Q: The target is a cupin domain protein from flowering plants, annotated as an (S)-ureidoglycine aminohydrolase, and the binder is a 63-residue minibinder.

Target sequence: MAMEIEEKMGIKIQSNPPESKLTQLGVRTWPKWGCPPSKFPWTYSAKETCYLLKGKVKVYPDGHNEFVEFGAGDLVEFPKGMSCTWDVSETVDKHYNFE

Starting binder: QQQEEQEEADREAARQFITAARATKEQGGDVRAFIEYQREIWEESGSPILMRAVEDAVREFLQ

How does the binder sit?

A: Every structure and outcome here is computed, and none comes from an experiment. The binder lays two helices across a patch rich in aromatic side chains. Helix 1 meets the target's W33, K39, F40, W42, S45, Y96 and F98, while helix 2 follows the target from K32 to P36.

Q: Could Q27N, Y37A and Q38F together strengthen the binder's hold?

A: No, binding is predicted to weaken. In the baseline, the best design so far, Q27 hydrogen-bonds to the backbone of target K39, Y37 rests on target G34, and Q38 bonds to that glycine's backbone. The variant has no reliable pose, so the three changes cannot be judged separately.

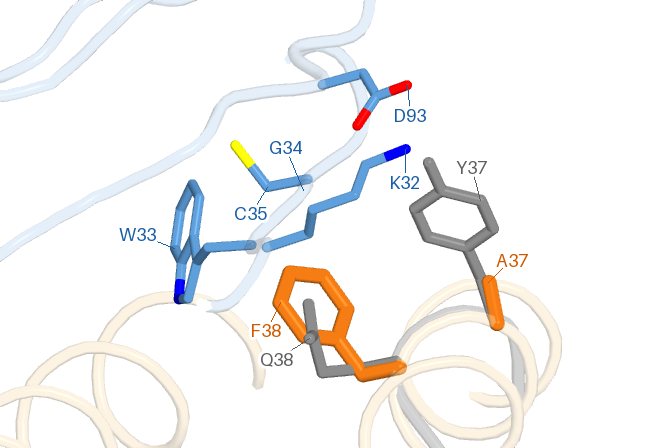
Q38F and Y37A laid onto the baseline pose near target K32 to C35 and D93, with old side chains gray, new ones orange and target residues blue. Only one of the repeated predictions is pictured each time, with dashes for its possible hydrogen bonds; the text counts only contacts that most of the models share.

Q: With Q16Y, Q27Y and Q38A, would the binder hold on more firmly?

A: No, less firmly, by prediction. Binder Q16 normally lies against target W33 and W42, and the other two glutamines bond to the target's backbone. Replacing all three may disturb both shape and hydrogen bonding, but the variant's placement is too uncertain to tell.

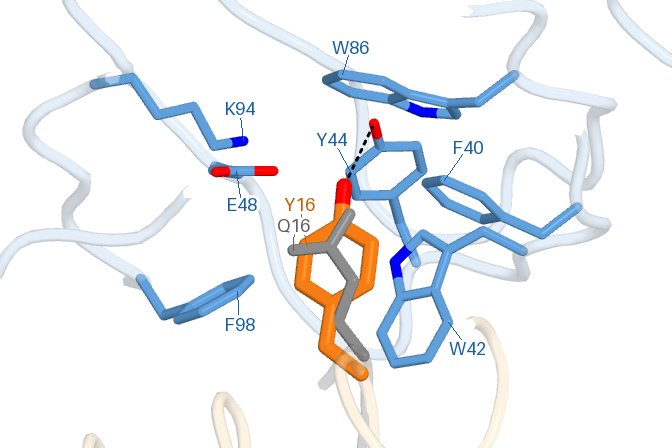
Q16Y with target F40, W42, Y44, W86 and F98.

Q: After A9Y, R15H and W42A, how well does it bind?

A: Probably less well, going by the model. In the baseline, A9 grazes target F98, R15 leans on target W42, and the binder's own W42 contacts target W33 and the K32 backbone. Alanine would leave much of that tryptophan's space empty, though no dependable pose confirms this as the cause.

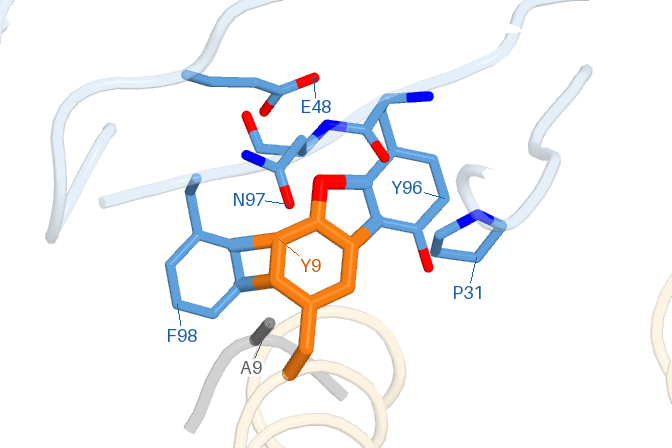
A9Y with target P31, Y96, N97 and F98.

Q: Is binding worse or better with A9F, A13V and Q38F?

A: Much worse, in the prediction. Binder A9 and A13 face target F98 and Y96, and Q38 lies against target W33. All three replacements add bulk, which may crowd the interface, but the variant settles nowhere convincingly.

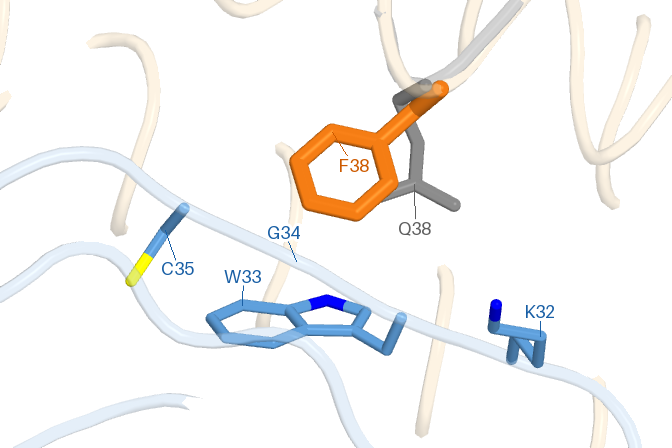
Q38F laid onto the baseline pose beside target K32, W33, G34 and C35.

Q: Could Q38Y alone boost binding?

A: No, predicted binding falls sharply, and the pose becomes unreliable. This isolates binder position 38. Glutamine's slim, flexible side chain reaches the backbone of target G34, and a rigid tyrosine ring probably cannot reproduce that fit.

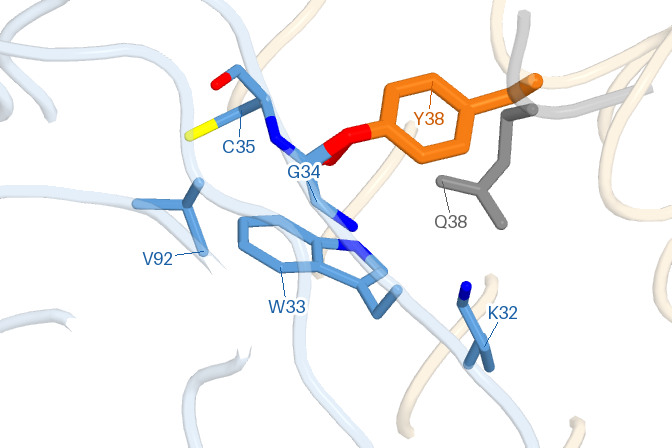
Q38Y with target K32 to C35 and V92.

Q: Would A9L, Q16R and Q38E give a firmer grip?

A: No, the computed grip is far weaker, again without a trustworthy pose. Glutamate matches the shape of binder Q38 but cannot normally donate a hydrogen bond, which may matter at target G34. The extra bulk by target F98 or the new charge by target W33 and W42 could also contribute.

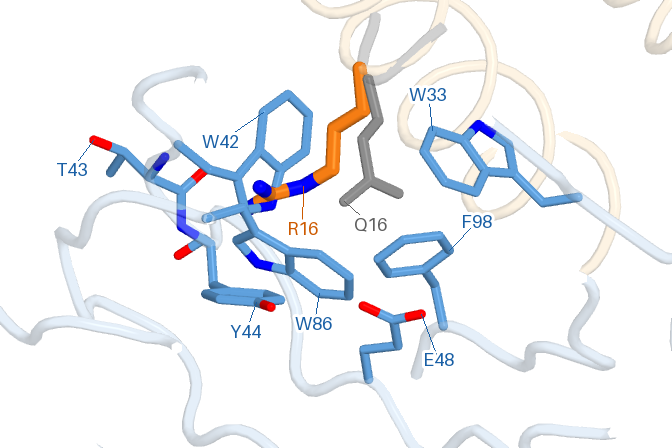
Q16R laid onto the baseline pose among target W33, W42, Y44, E48 and F98.

Q: How well does it bind after Q38W?

A: Far less well, the model suggests, with no clear placement. As with tyrosine, a large ring replaces the amide that bonds to target G34. Having target W33 next door does not seem to make this a site for an aromatic.

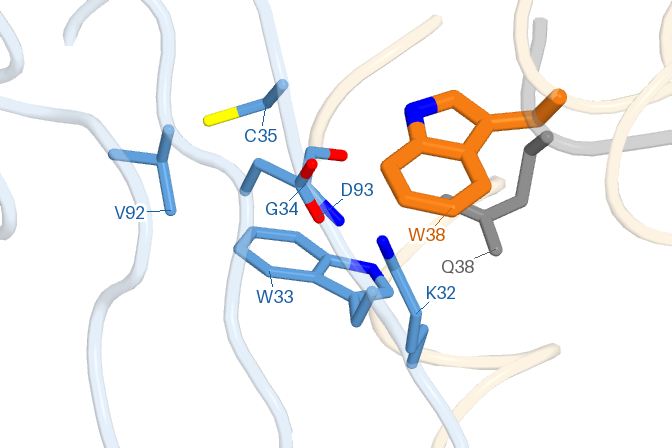
Q38W with target K32 to C35, V92 and D93.

Q: Is binding worse or better with R15K?

A: Neither; it is predicted to stay about level. Lysine lies against target W42 as arginine does, so either long, positive side chain seems to serve. Elsewhere, gains such as a bond from binder Y37 to target D93 come with lost packing on target K39 and F40. The starting design remains the baseline.

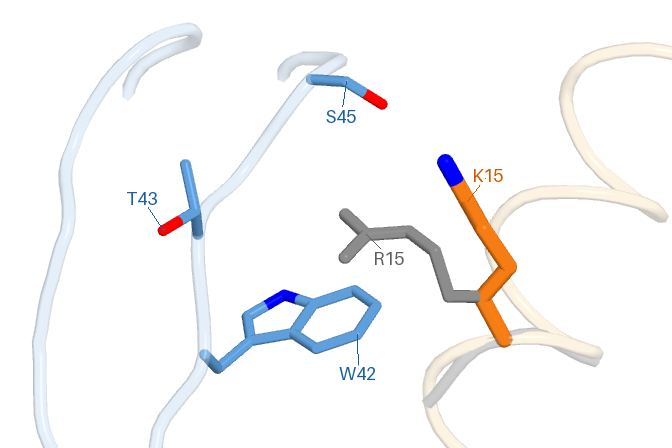
R15K with target W42, T43 and S45.

Q: Could E12M, F34L and Y37H boost binding?

A: No, modelled binding hardly moves, so they are not kept. Binder M12 gives up glutamate's hydrogen bond to target S45 but spreads over target W42, Y44, S45, A46 and F98. L34 keeps phenylalanine's contacts with target C35 and P36, while H37 loses steady contact altogether. Gains and losses may cancel.

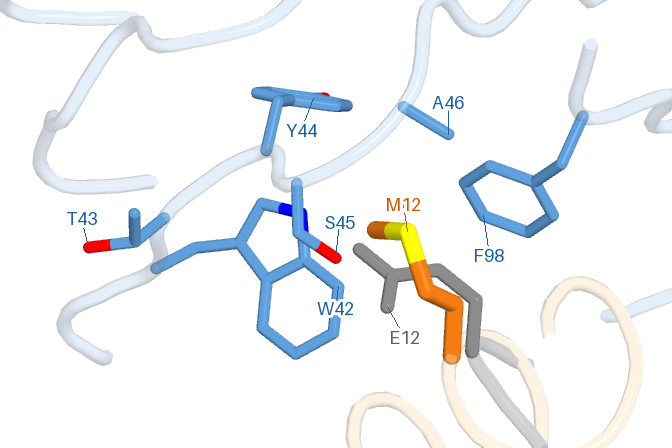
E12M with target W42 to A46 and F98.

Q: Would the binder hold on more firmly with W42F?

A: Yes, more firmly in the prediction, and this becomes the baseline. Phenylalanine loses tryptophan's hydrogen bond to the target K32 backbone but still rests on target W33. The backbone of binder A13 now bonds to W33 too, and Q16 reaches target F40, although Q27 stops packing against target K39. The smaller ring may let helix 1 seat better.

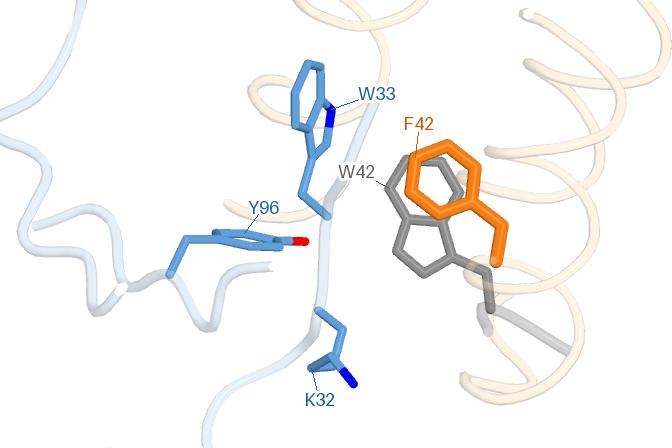
The binder's W42F with target K32, W33 and Y96.

Q: After F17G, how well does it bind?

A: Far better, by prediction, and the change joins W42F in the baseline. Position 17 in helix 1 only brushes target W33, before and after, so its own contacts do not explain this. Elsewhere, binder D10 gains a hydrogen bond to target Y96, I41 meets target D93, and E44 forms a salt bridge with target K32, while Q38 stops packing on W33. Glycine usually destabilizes helices, but removing the ring may let these helices settle more closely onto the target.

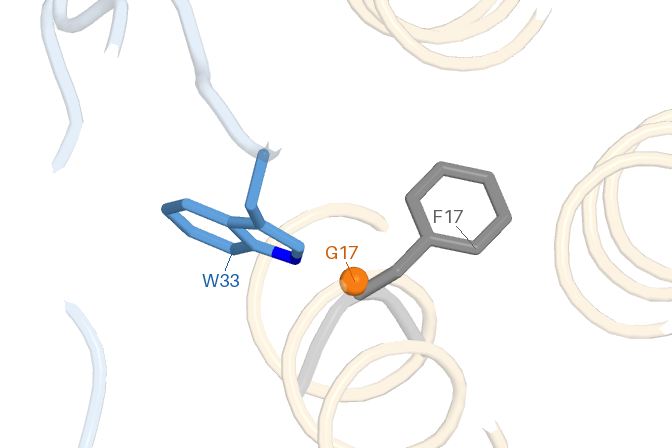
F17G beside target W33.

Q: Is binding worse or better with A9L, E12D and E44S?

A: It is predicted to be much worse. Binder L9 touches target F98, as alanine does in this baseline. D12, one carbon shorter than glutamate, loses target W42 and both hydrogen bonds to target S45. S44 gives up the salt bridge to target K32. Those losses are plausible causes, though their shares are unknown.

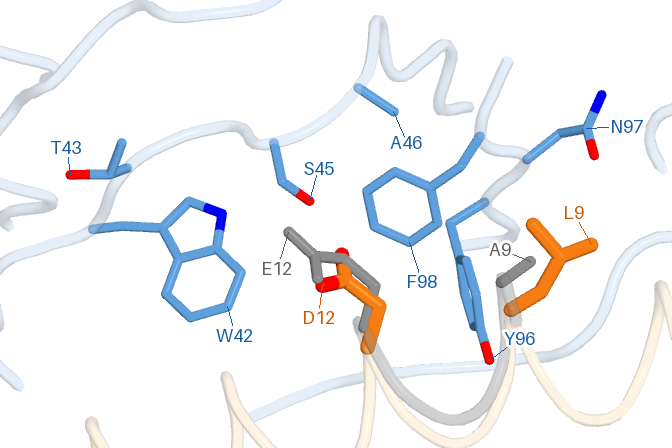
E12D and A9L with target W42, S45, Y96 and F98.

Q: Could Q16N boost binding?

A: No, the model has it binding less well. Binder Q16 spans target W33, F40 and W42, whereas asparagine keeps the two tryptophans and loses F40. Both carry an amide, so reach is the likely difference.

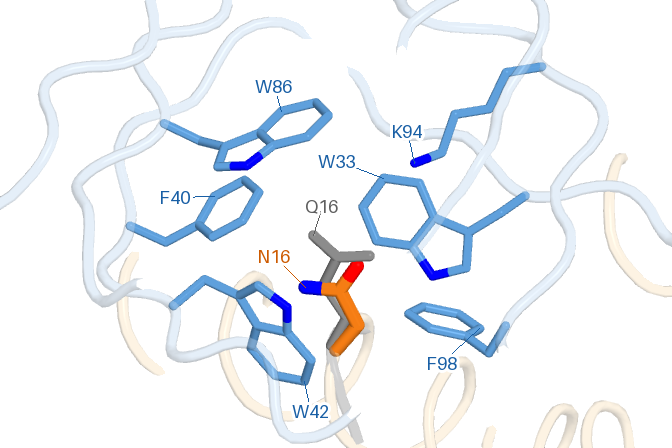
Q16N with target W33, F40, W42 and W86.

Q: With A9I, F34Y and Y37F, would the binder hold on more firmly?

A: No, the predicted hold is much looser. Binder I9 adds contact with target Y96, and Y34 keeps target C35 and P36. F37 keeps its packing but lacks the hydroxyl that, in this baseline, bonds to the target V92 backbone. Hydrogen bonds from binder D10 to target Y96 and from E12 to the target S45 backbone also vanish. The polar losses may outweigh the added packing, but no single change can be blamed.

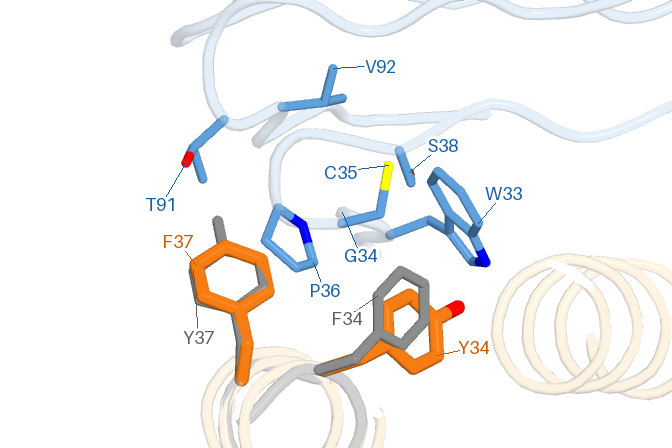
Y37F and F34Y with target G34, C35, P36, T91 and V92.

Q: How well does it bind after F34V?

A: About as well as before, by computation, so the baseline stands. Valine loses target C35 but keeps P36, suggesting that a ring is dispensable here. Binder E44 also loses its closeness to the like-charged target D93, with no evident benefit.

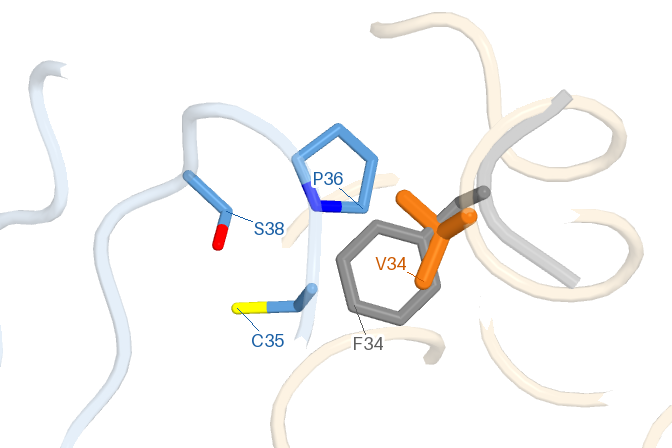
F34V with target C35, P36 and S38.

Q: Is binding worse or better with E8R, G29E and F34L?

A: Better, in the prediction, and all three are carried forward. Binder position 8 in helix 1 and position 29 in a loop make no steady target contact, before or after. L34 keeps target P36 and loses C35, and E44 is again clear of target D93. Binder Q6 gains target P31, and T19 gains target W42. A slight reseating may help, but the contacts do not reveal which change is responsible.

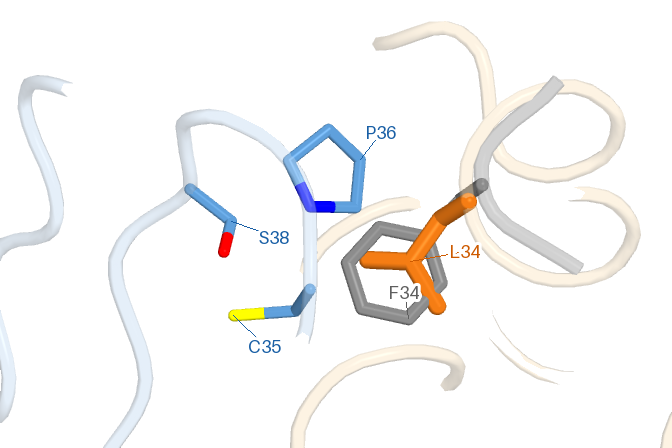
F34L with target C35, P36 and S38.

Q: Which design comes out best overall?

A: That last variant, carrying E8R, F17G, G29E, F34L and W42F. It is predicted to bind far better than the start, with a confidently modelled interface.

Final binder: QQQEEQERADREAARQGITAARATKEQGEDVRALIEYQREIFEESGSPILMRAVEDAVREFLQ

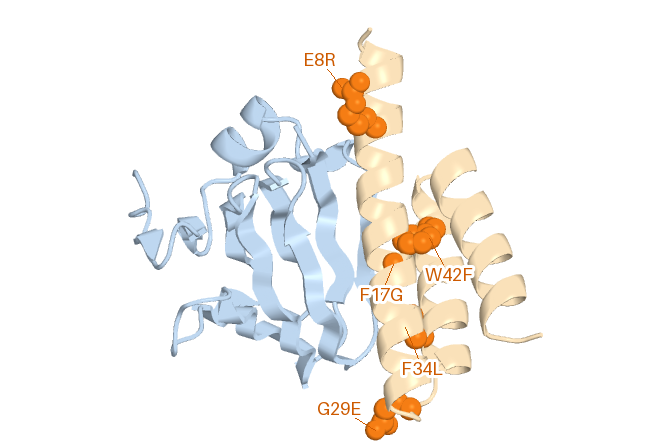
The final complex, with the target pale blue, the binder pale orange and side chains that differ from the start as orange spheres.

Q: What does this target want from a binder?

A: The predictions favor compact packing on its aromatic residues, framed by polar side chains of the right length. In binder helix 1, Q16 spans target W33, F40 and W42, E12 reaches target S45, and D10 bonds to target Y96. Small alanines at 9, 13, 20 and 23 face target F98, Y96 and F40. Glycine is favored over phenylalanine at 17, while 15 accepts arginine or lysine.

In binder helix 2, the predictions favor glutamine at 38 for the target G34 backbone, and phenylalanine over tryptophan at 42 against target W33. Y37 bonds to the target V92 backbone and E44 pairs with target K32, though neither is changed in isolation. A modest hydrophobic side chain at 34 seems enough for target P36.

The clearest things to avoid are large rings at binder position 38 and a shorter amide at 16. Enlarging A9 or shortening E12 is also suspect, although those changes only appear alongside others.